Designing a minibinder against a Novosphingobium PsrA domain

The target was the PsrA tetracycline repressor-like C-terminal domain-containing protein of Novosphingobium sp.: MLDRADRTVERWIGAMMECCPAFTREDAIWAFSFMIGAIYSWQLIDHRYDRMIGAKSSQTMDRVNADIVEFCCSGIHAMAALRTPRA

The starting design was a 92-residue minibinder: MNKKKLRYLVVYFFLETILAMIEEHFIPDDEERKFNEVAAAIEVALEEMPDEVPEEIKEAYEEALENRDLEGLIAVLEQLIAIAKEKKEEEN

Backbone model:
Amino acid sequence: MLDRADRTVERWIGAMMECCPAFTREDAIWAFSFMIGAIYSWQLIDHRYDRMIGAKSSQTMDRVNADIVEFCCSGIHAMAALRTPRA
Amino acid sequence: MNKKKLRYLVVYFFLETILAMIEEHFIPDDEERKFNEVAAAIEVALEEMPDEVPEEIKEAYEEALENRDLEGLIAVLEQLIAIAKEKKEEEN
């Protein structure tokens, strides 16, 4: 299990660095970790979010997923911009 | 930065993560919950890659939804993961 997960993670880190050439490997690892955090937070504790909202969430699962994808794209783009040298 | 490549990468990663969470039992062992989670992930892929997904896969998705076939949905999800992976690699 750990060996399979490690190979998968290595592919994702490599793909991240190809997409964002300004990233160091460490930058790519953190970007990957932030994406995982966003996805797991939504998927793992849905009744906690209802308690925080004070009611059952009014958003559909499709809308939340689309927001997660957009959040990750925008966040990674911003991370890359911060690491691009000022010319 | 190739924004299209980044979007394919994020979609690929999102779909892979959902599948992994189901396989590792991070999502509660509830067939209805799993069904809804896989269907929602497929909807993201169809919205983000509308032209990249063959009609045959869209038809398989609709059939699995109508039959409430979780195994069919997972098969569609795996095909969409492969498409997202291929598309991000094509964006250089």

The site on the target was largely helical. Its nonpolar residues included Trp12, Phe32, Met35, Ile36, Ile39 and Val69, and its charged ones Arg11, Glu18 and Asp62. The binder met it chiefly through its first two helices. All structures and outcomes here were computed, and none was tested experimentally. Each variant was built from and compared with the incumbent, the best design up to that point.

1. The first variant had glutamine in place of Glu37, a second-helix residue that hydrogen-bonded to target Gln43 and lay against Met61. Predicted binding strength was level with the incumbent's. Glutamine kept the hydrogen bond, suggesting that the charge was dispensable.

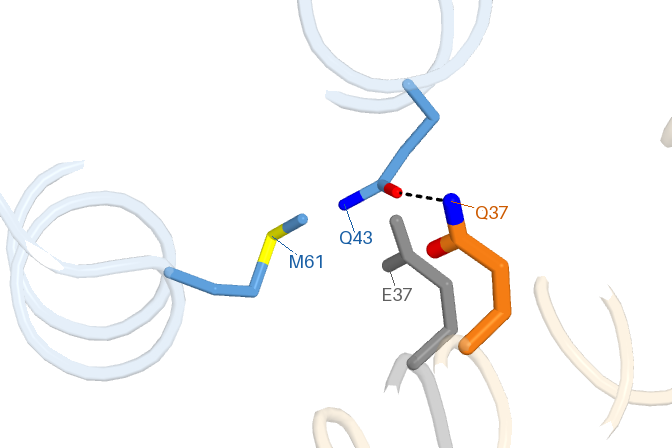
Glutamine (orange) in place of Glu37 (gray), with target Gln43 and Met61 (blue). Throughout, dashed lines are the polar contacts of just the one model drawn; the text counts only contacts that most of the models share.

2. Leucine in place of Glu16 was paired with phenylalanine in place of Lys85. Glu16, in the first helix, formed a salt bridge with target Arg11 and touched Trp12; Lys85, in the fourth, had no steady partner. The modelled complex formed as readily as before. Leucine met target Thr8, perhaps offsetting the lost bridge, while phenylalanine found no lasting contact.

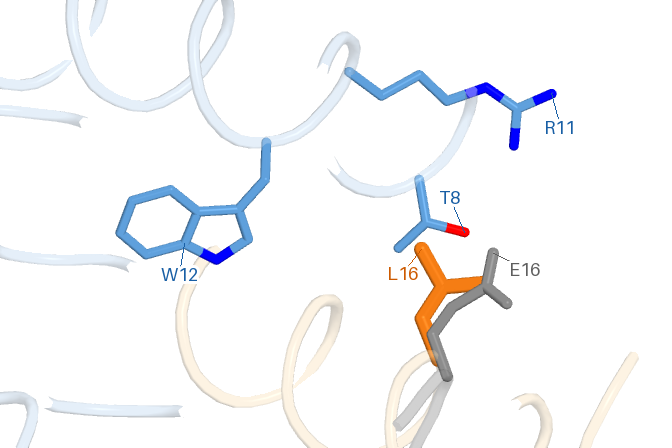
Leucine in place of Glu16, with target Thr8, Arg11 and Trp12.

3. Next came histidine in place of Arg7, which reached from the first helix to form a salt bridge with target Glu70 and touch Cys73. In silico, this looked like an upgrade, and it became the incumbent. Histidine kept only the Cys73 contact, but binder Asn2 gained a backbone hydrogen bond to target Cys19, and binder Leu9 reached target Trp12. The shorter side chain may have let the helix settle better.

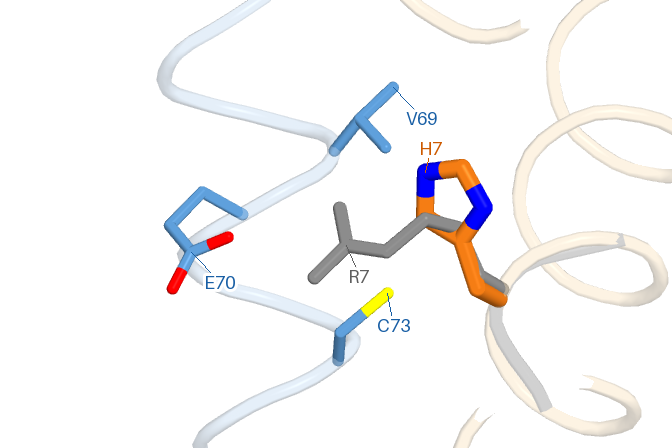
Histidine in place of Arg7, with target Val69, Glu70 and Cys73.

4. This variant carried glutamate in place of Tyr12, a first-helix residue resting against target Trp12. Predicted binding strength rose, and the substitution was kept. Glutamate retained that contact, and binder Leu9 added target Phe32. A negative charge may have suited nearby target Arg11, although no salt bridge appeared.

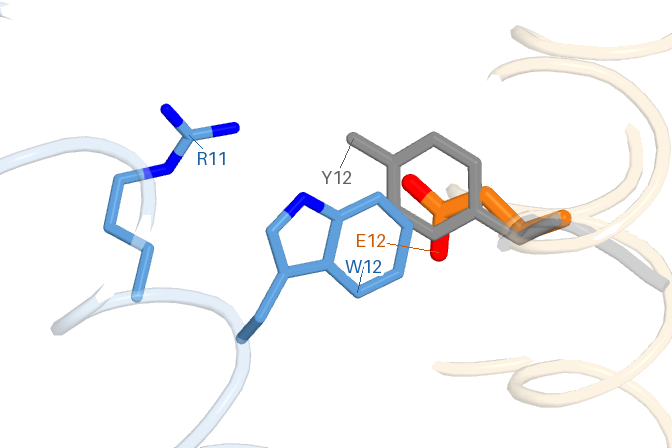
Glutamate in place of Tyr12, with target Arg11 and Trp12.

5. With aspartate in place of Glu37, the hydrogen-bond partner of target Gln43 was shortened. The complex was predicted to form just as readily. Aspartate only grazed Gln43 and Met61, so the bond apparently contributed little.

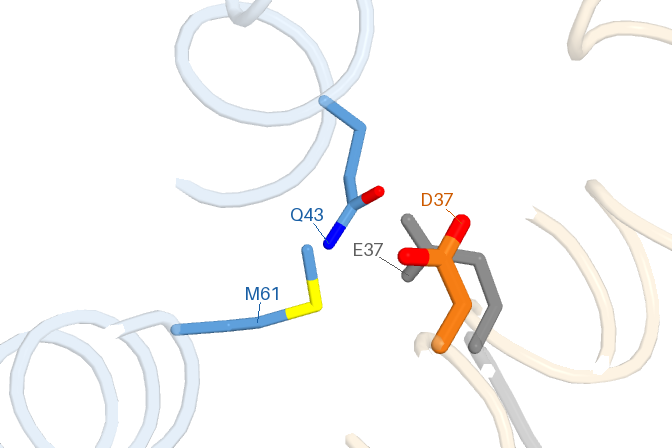
Aspartate in place of Glu37, with target Gln43 and Met61.

6. Glutamine was put in place of Glu47, a second-helix residue that brushed target Ala66. The computed comparison showed no real difference. Glutamine skimmed target Asp62 and Ala66, probably too lightly to matter.

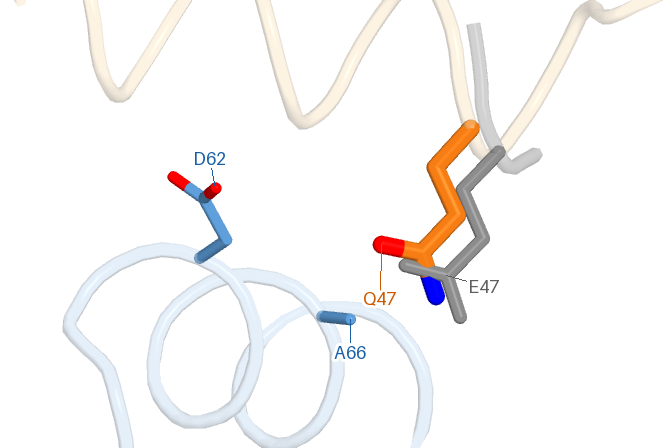
Glutamine in place of Glu47, with target Asp62 and Ala66.

7. Isoleucine was tried in place of Asn2, whose backbone, in the opening loop, hydrogen-bonded to target Cys19. Predicted binding strength fell below the incumbent's. Isoleucine touched Cys19 and Cys20, but the bond vanished, and binder Met1 lost target Cys20 and His77. Branching close to the backbone may have disturbed the loop.

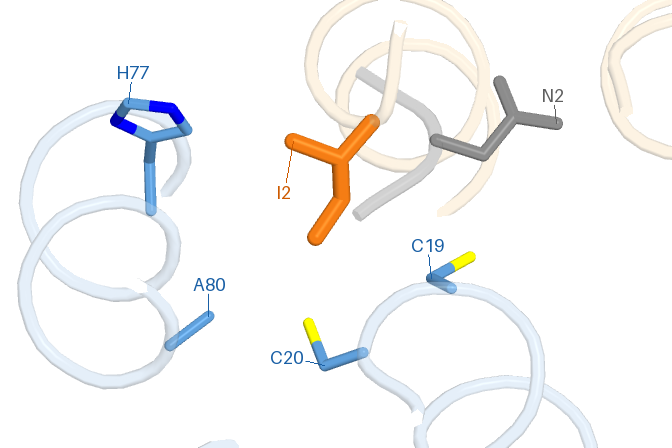
Isoleucine in place of Asn2, with target Cys19, Cys20, His77 and Ala80.

8. This variant had serine in place of Phe13, whose ring extended from the first helix among target Trp12, Phe32, Met35, Ile36 and Ile39. The modelled complex formed far less readily. Serine reached only Met35, and binder Leu9 lost Phe32. A small polar side chain presumably left this hydrophobic pocket unfilled.

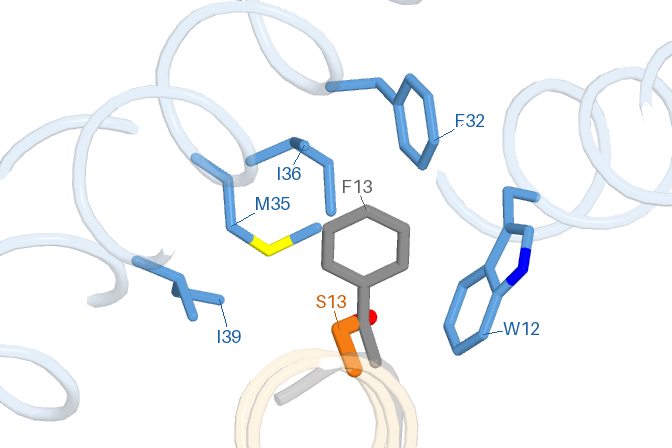
Serine in place of Phe13, with target Trp12, Phe32, Met35, Ile36 and Ile39.

9. Glutamine was placed in the first helix in place of Met21, which lay against target Tyr40 and Gln43. In silico, it was a downgrade. Glutamine hydrogen-bonded to Tyr40, but Gln43 lost its contacts with binder positions 18, 21 and 37. One new bond apparently did not repay those losses.

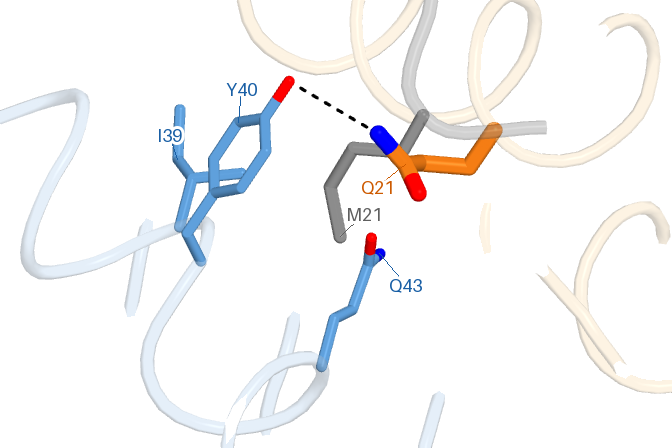
Glutamine in place of Met21, with target Ile39, Tyr40 and Gln43.

10. Isoleucine in place of Val10 enlarged a first-helix residue seated among target Met35, Val69 and Cys73. Binding was predicted to be weaker than the incumbent's. Isoleucine gained Cys72 and Ile76 but lost Val69. Despite the additional neighbours, the extra carbon may have crowded a snug space.

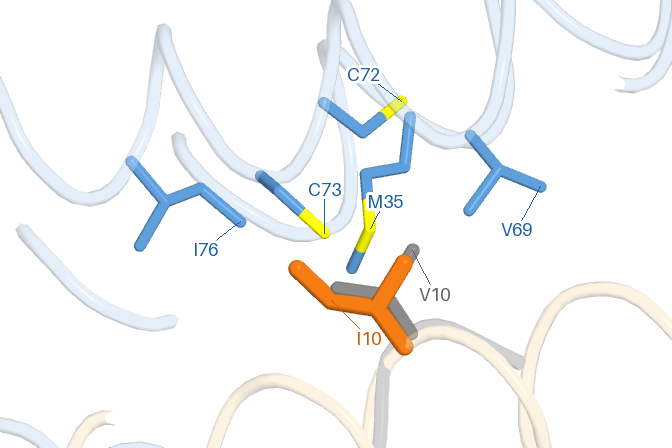
Isoleucine in place of Val10, with target Met35, Val69, Cys72, Cys73 and Ile76.

11. Arginine in place of Glu12 reversed the charge lying against target Trp12. The complex was predicted to form less readily. Arginine still touched Trp12, but binder Leu9 lost target Phe32, a contact also absent with tyrosine here. Repulsion from target Arg11 was a plausible cause, though the contacts did not show it.

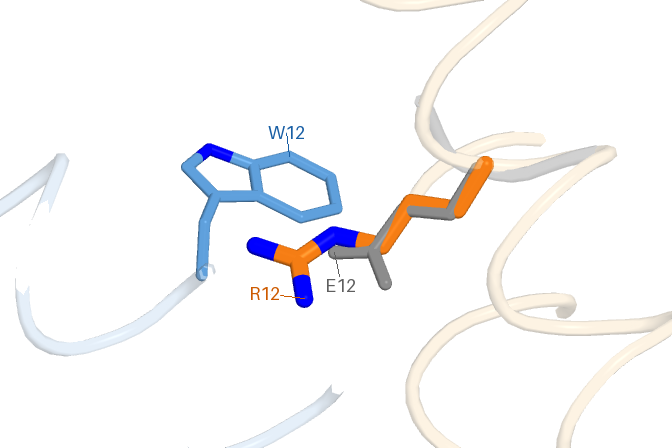
Arginine in place of Glu12, with target Trp12.

12. The next variant had glutamine in place of Arg33, a second-helix residue that hydrogen-bonded to the backbone of target Gln43. By computation, it was neither upgrade nor downgrade. Glutamine made no steady contact, so this bond also seemed expendable.

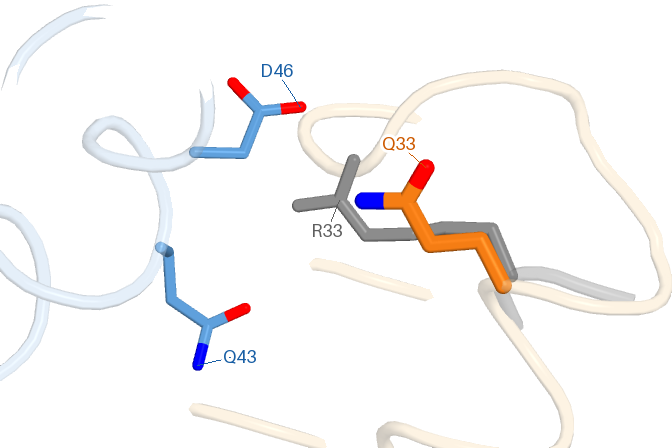
Glutamine in place of Arg33, with target Gln43 and Asp46.

13. Methionine in place of Asn2 accompanied serine in place of Met21. Asn2 had supplied the backbone bond to target Cys19, and Met21 had touched Tyr40 and Gln43. Predicted binding strength matched the incumbent's. Unlike isoleucine, methionine preserved the bond while also resting against Cys19; serine hardly reached Tyr40 or Gln43. Either both substitutions were harmless or a gain masked a loss.

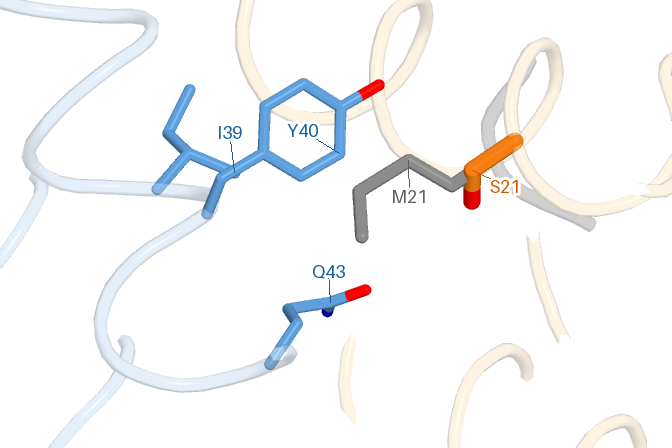
Serine in place of Met21, with target Ile39, Tyr40 and Gln43.

14. Lysine in place of Arg33 kept the positive charge on the residue bonded to the backbone of target Gln43. The modelled complex formed about as readily. Lysine lost the bond and merely grazed target Asp46, again suggesting an undemanding position.

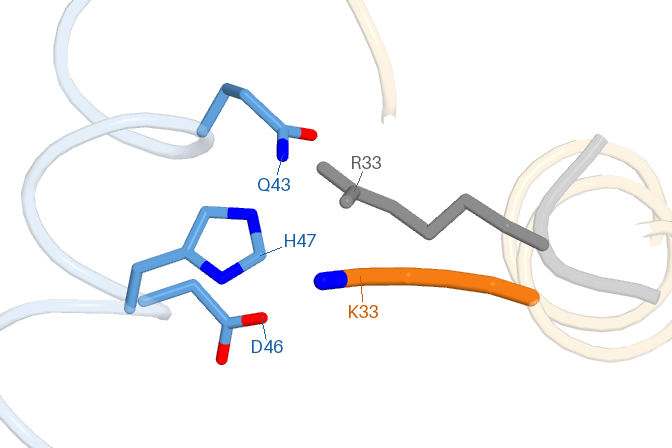
Lysine in place of Arg33, with target Gln43, Asp46 and His47.

15. This variant had isoleucine in place of both Lys5 and Met21. Lys5, in the first helix, formed a salt bridge with target Glu18 and touched Cys19; Met21 lay against Tyr40 and Gln43. The computation indicated a downgrade. The isoleucines kept the side-chain packing, but the bridge disappeared, as did the Asn2 backbone bond and binder Leu9's contacts with target Cys19 and Phe32. The start of the helix may have loosened, though neither substitution could be blamed alone.

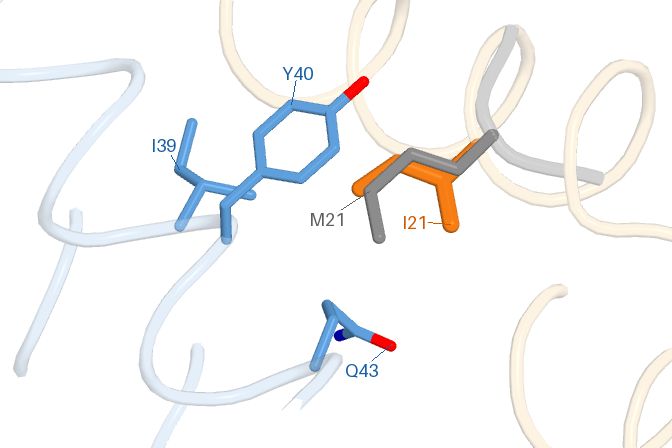
Isoleucine in place of Met21, with target Ile39, Tyr40 and Gln43.

16. Leucine was tried in place of Phe26, a loop residue touching target Tyr40. Predicted binding strength stayed level. Leucine had no steady partner, implying that the ring's contact was peripheral.

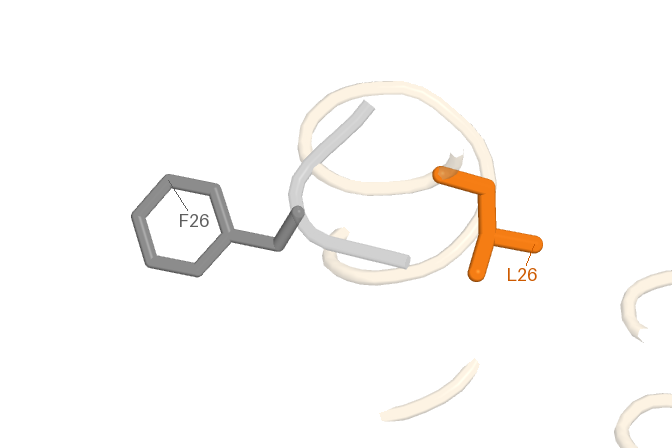
Leucine in place of Phe26, with the old binder overlaid on the new pose and no target residue close enough to draw.

17. Aspartate in place of Glu16 was combined with arginine in place of Glu47. The old residues touched target Trp12 and, faintly, Ala66, respectively. The complex was predicted to form more readily, and both substitutions were carried forward. Aspartate stayed against Trp12, arginine skimmed target Asp62 and Ala66, and binder Glu48 no longer sat close to the like-charged target Glu70. Better charge matching may have helped, but neither substitution was tested alone.

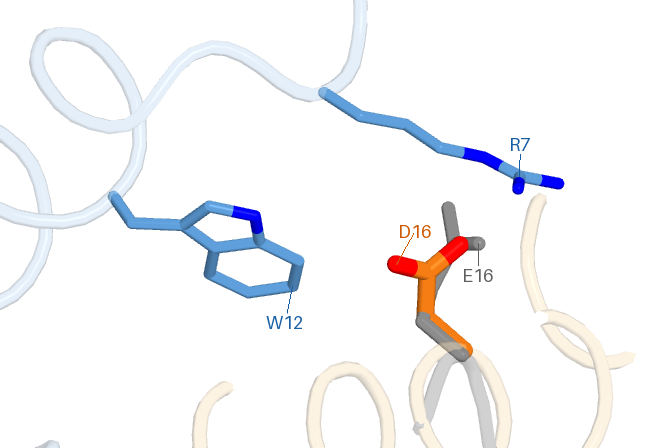
Aspartate in place of Glu16, with target Arg7 and Trp12.

18. Lysine was put in place of Glu66, a third-helix residue without a steady target partner. In silico, the two designs were about even. Lysine found no partner either, as expected away from the interface.

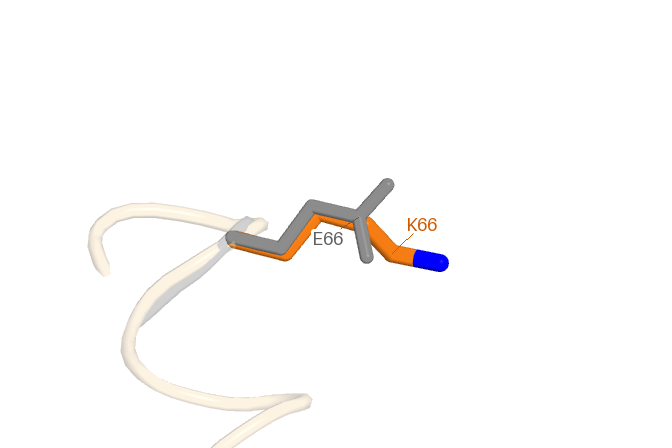
Lysine in place of Glu66, with no target residue close enough to draw.

The best design was variant 17, carrying His7, Glu12, Asp16 and Arg47. Its modelled interface was confident, and it was predicted to bind far better than the starting design.

Its sequence was: MNKKKLHYLVVEFFLDTILAMIEEHFIPDDEERKFNEVAAAIEVALREMPDEVPEEIKEAYEEALENRDLEGLIAVLEQLIAIAKEKKEEEN

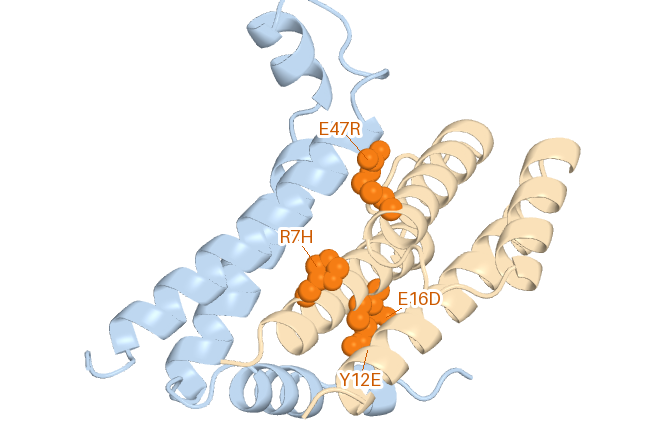
The final complex, with the target pale blue, the binder pale orange and side chains differing from the start as orange spheres.

The predictions favored a hydrophobic face on the binder's first helix. Phe13 filled the pocket between target Trp12, Phe32, Met35, Ile36 and Ile39, flanked by binder Leu9 and Phe14, which were never varied. Position 10 did better with valine than isoleucine, and methionine remained the choice at 21, against target Tyr40 and Gln43.

Around this core, the predictions favored histidine over arginine at binder position 7, glutamate at 12, and Asp16 together with Arg47. Designs fared worse when they lost the backbone bond from position 2 to target Cys19, in one case along with Lys5's bridge to target Glu18. Positions 26, 33, 37 and 66 tolerated the substitutions tried. The choices to avoid were a small polar residue at 13 above all, then isoleucine at 2 or 10, arginine at 12, glutamine at 21, and isoleucines at 5 and 21 together.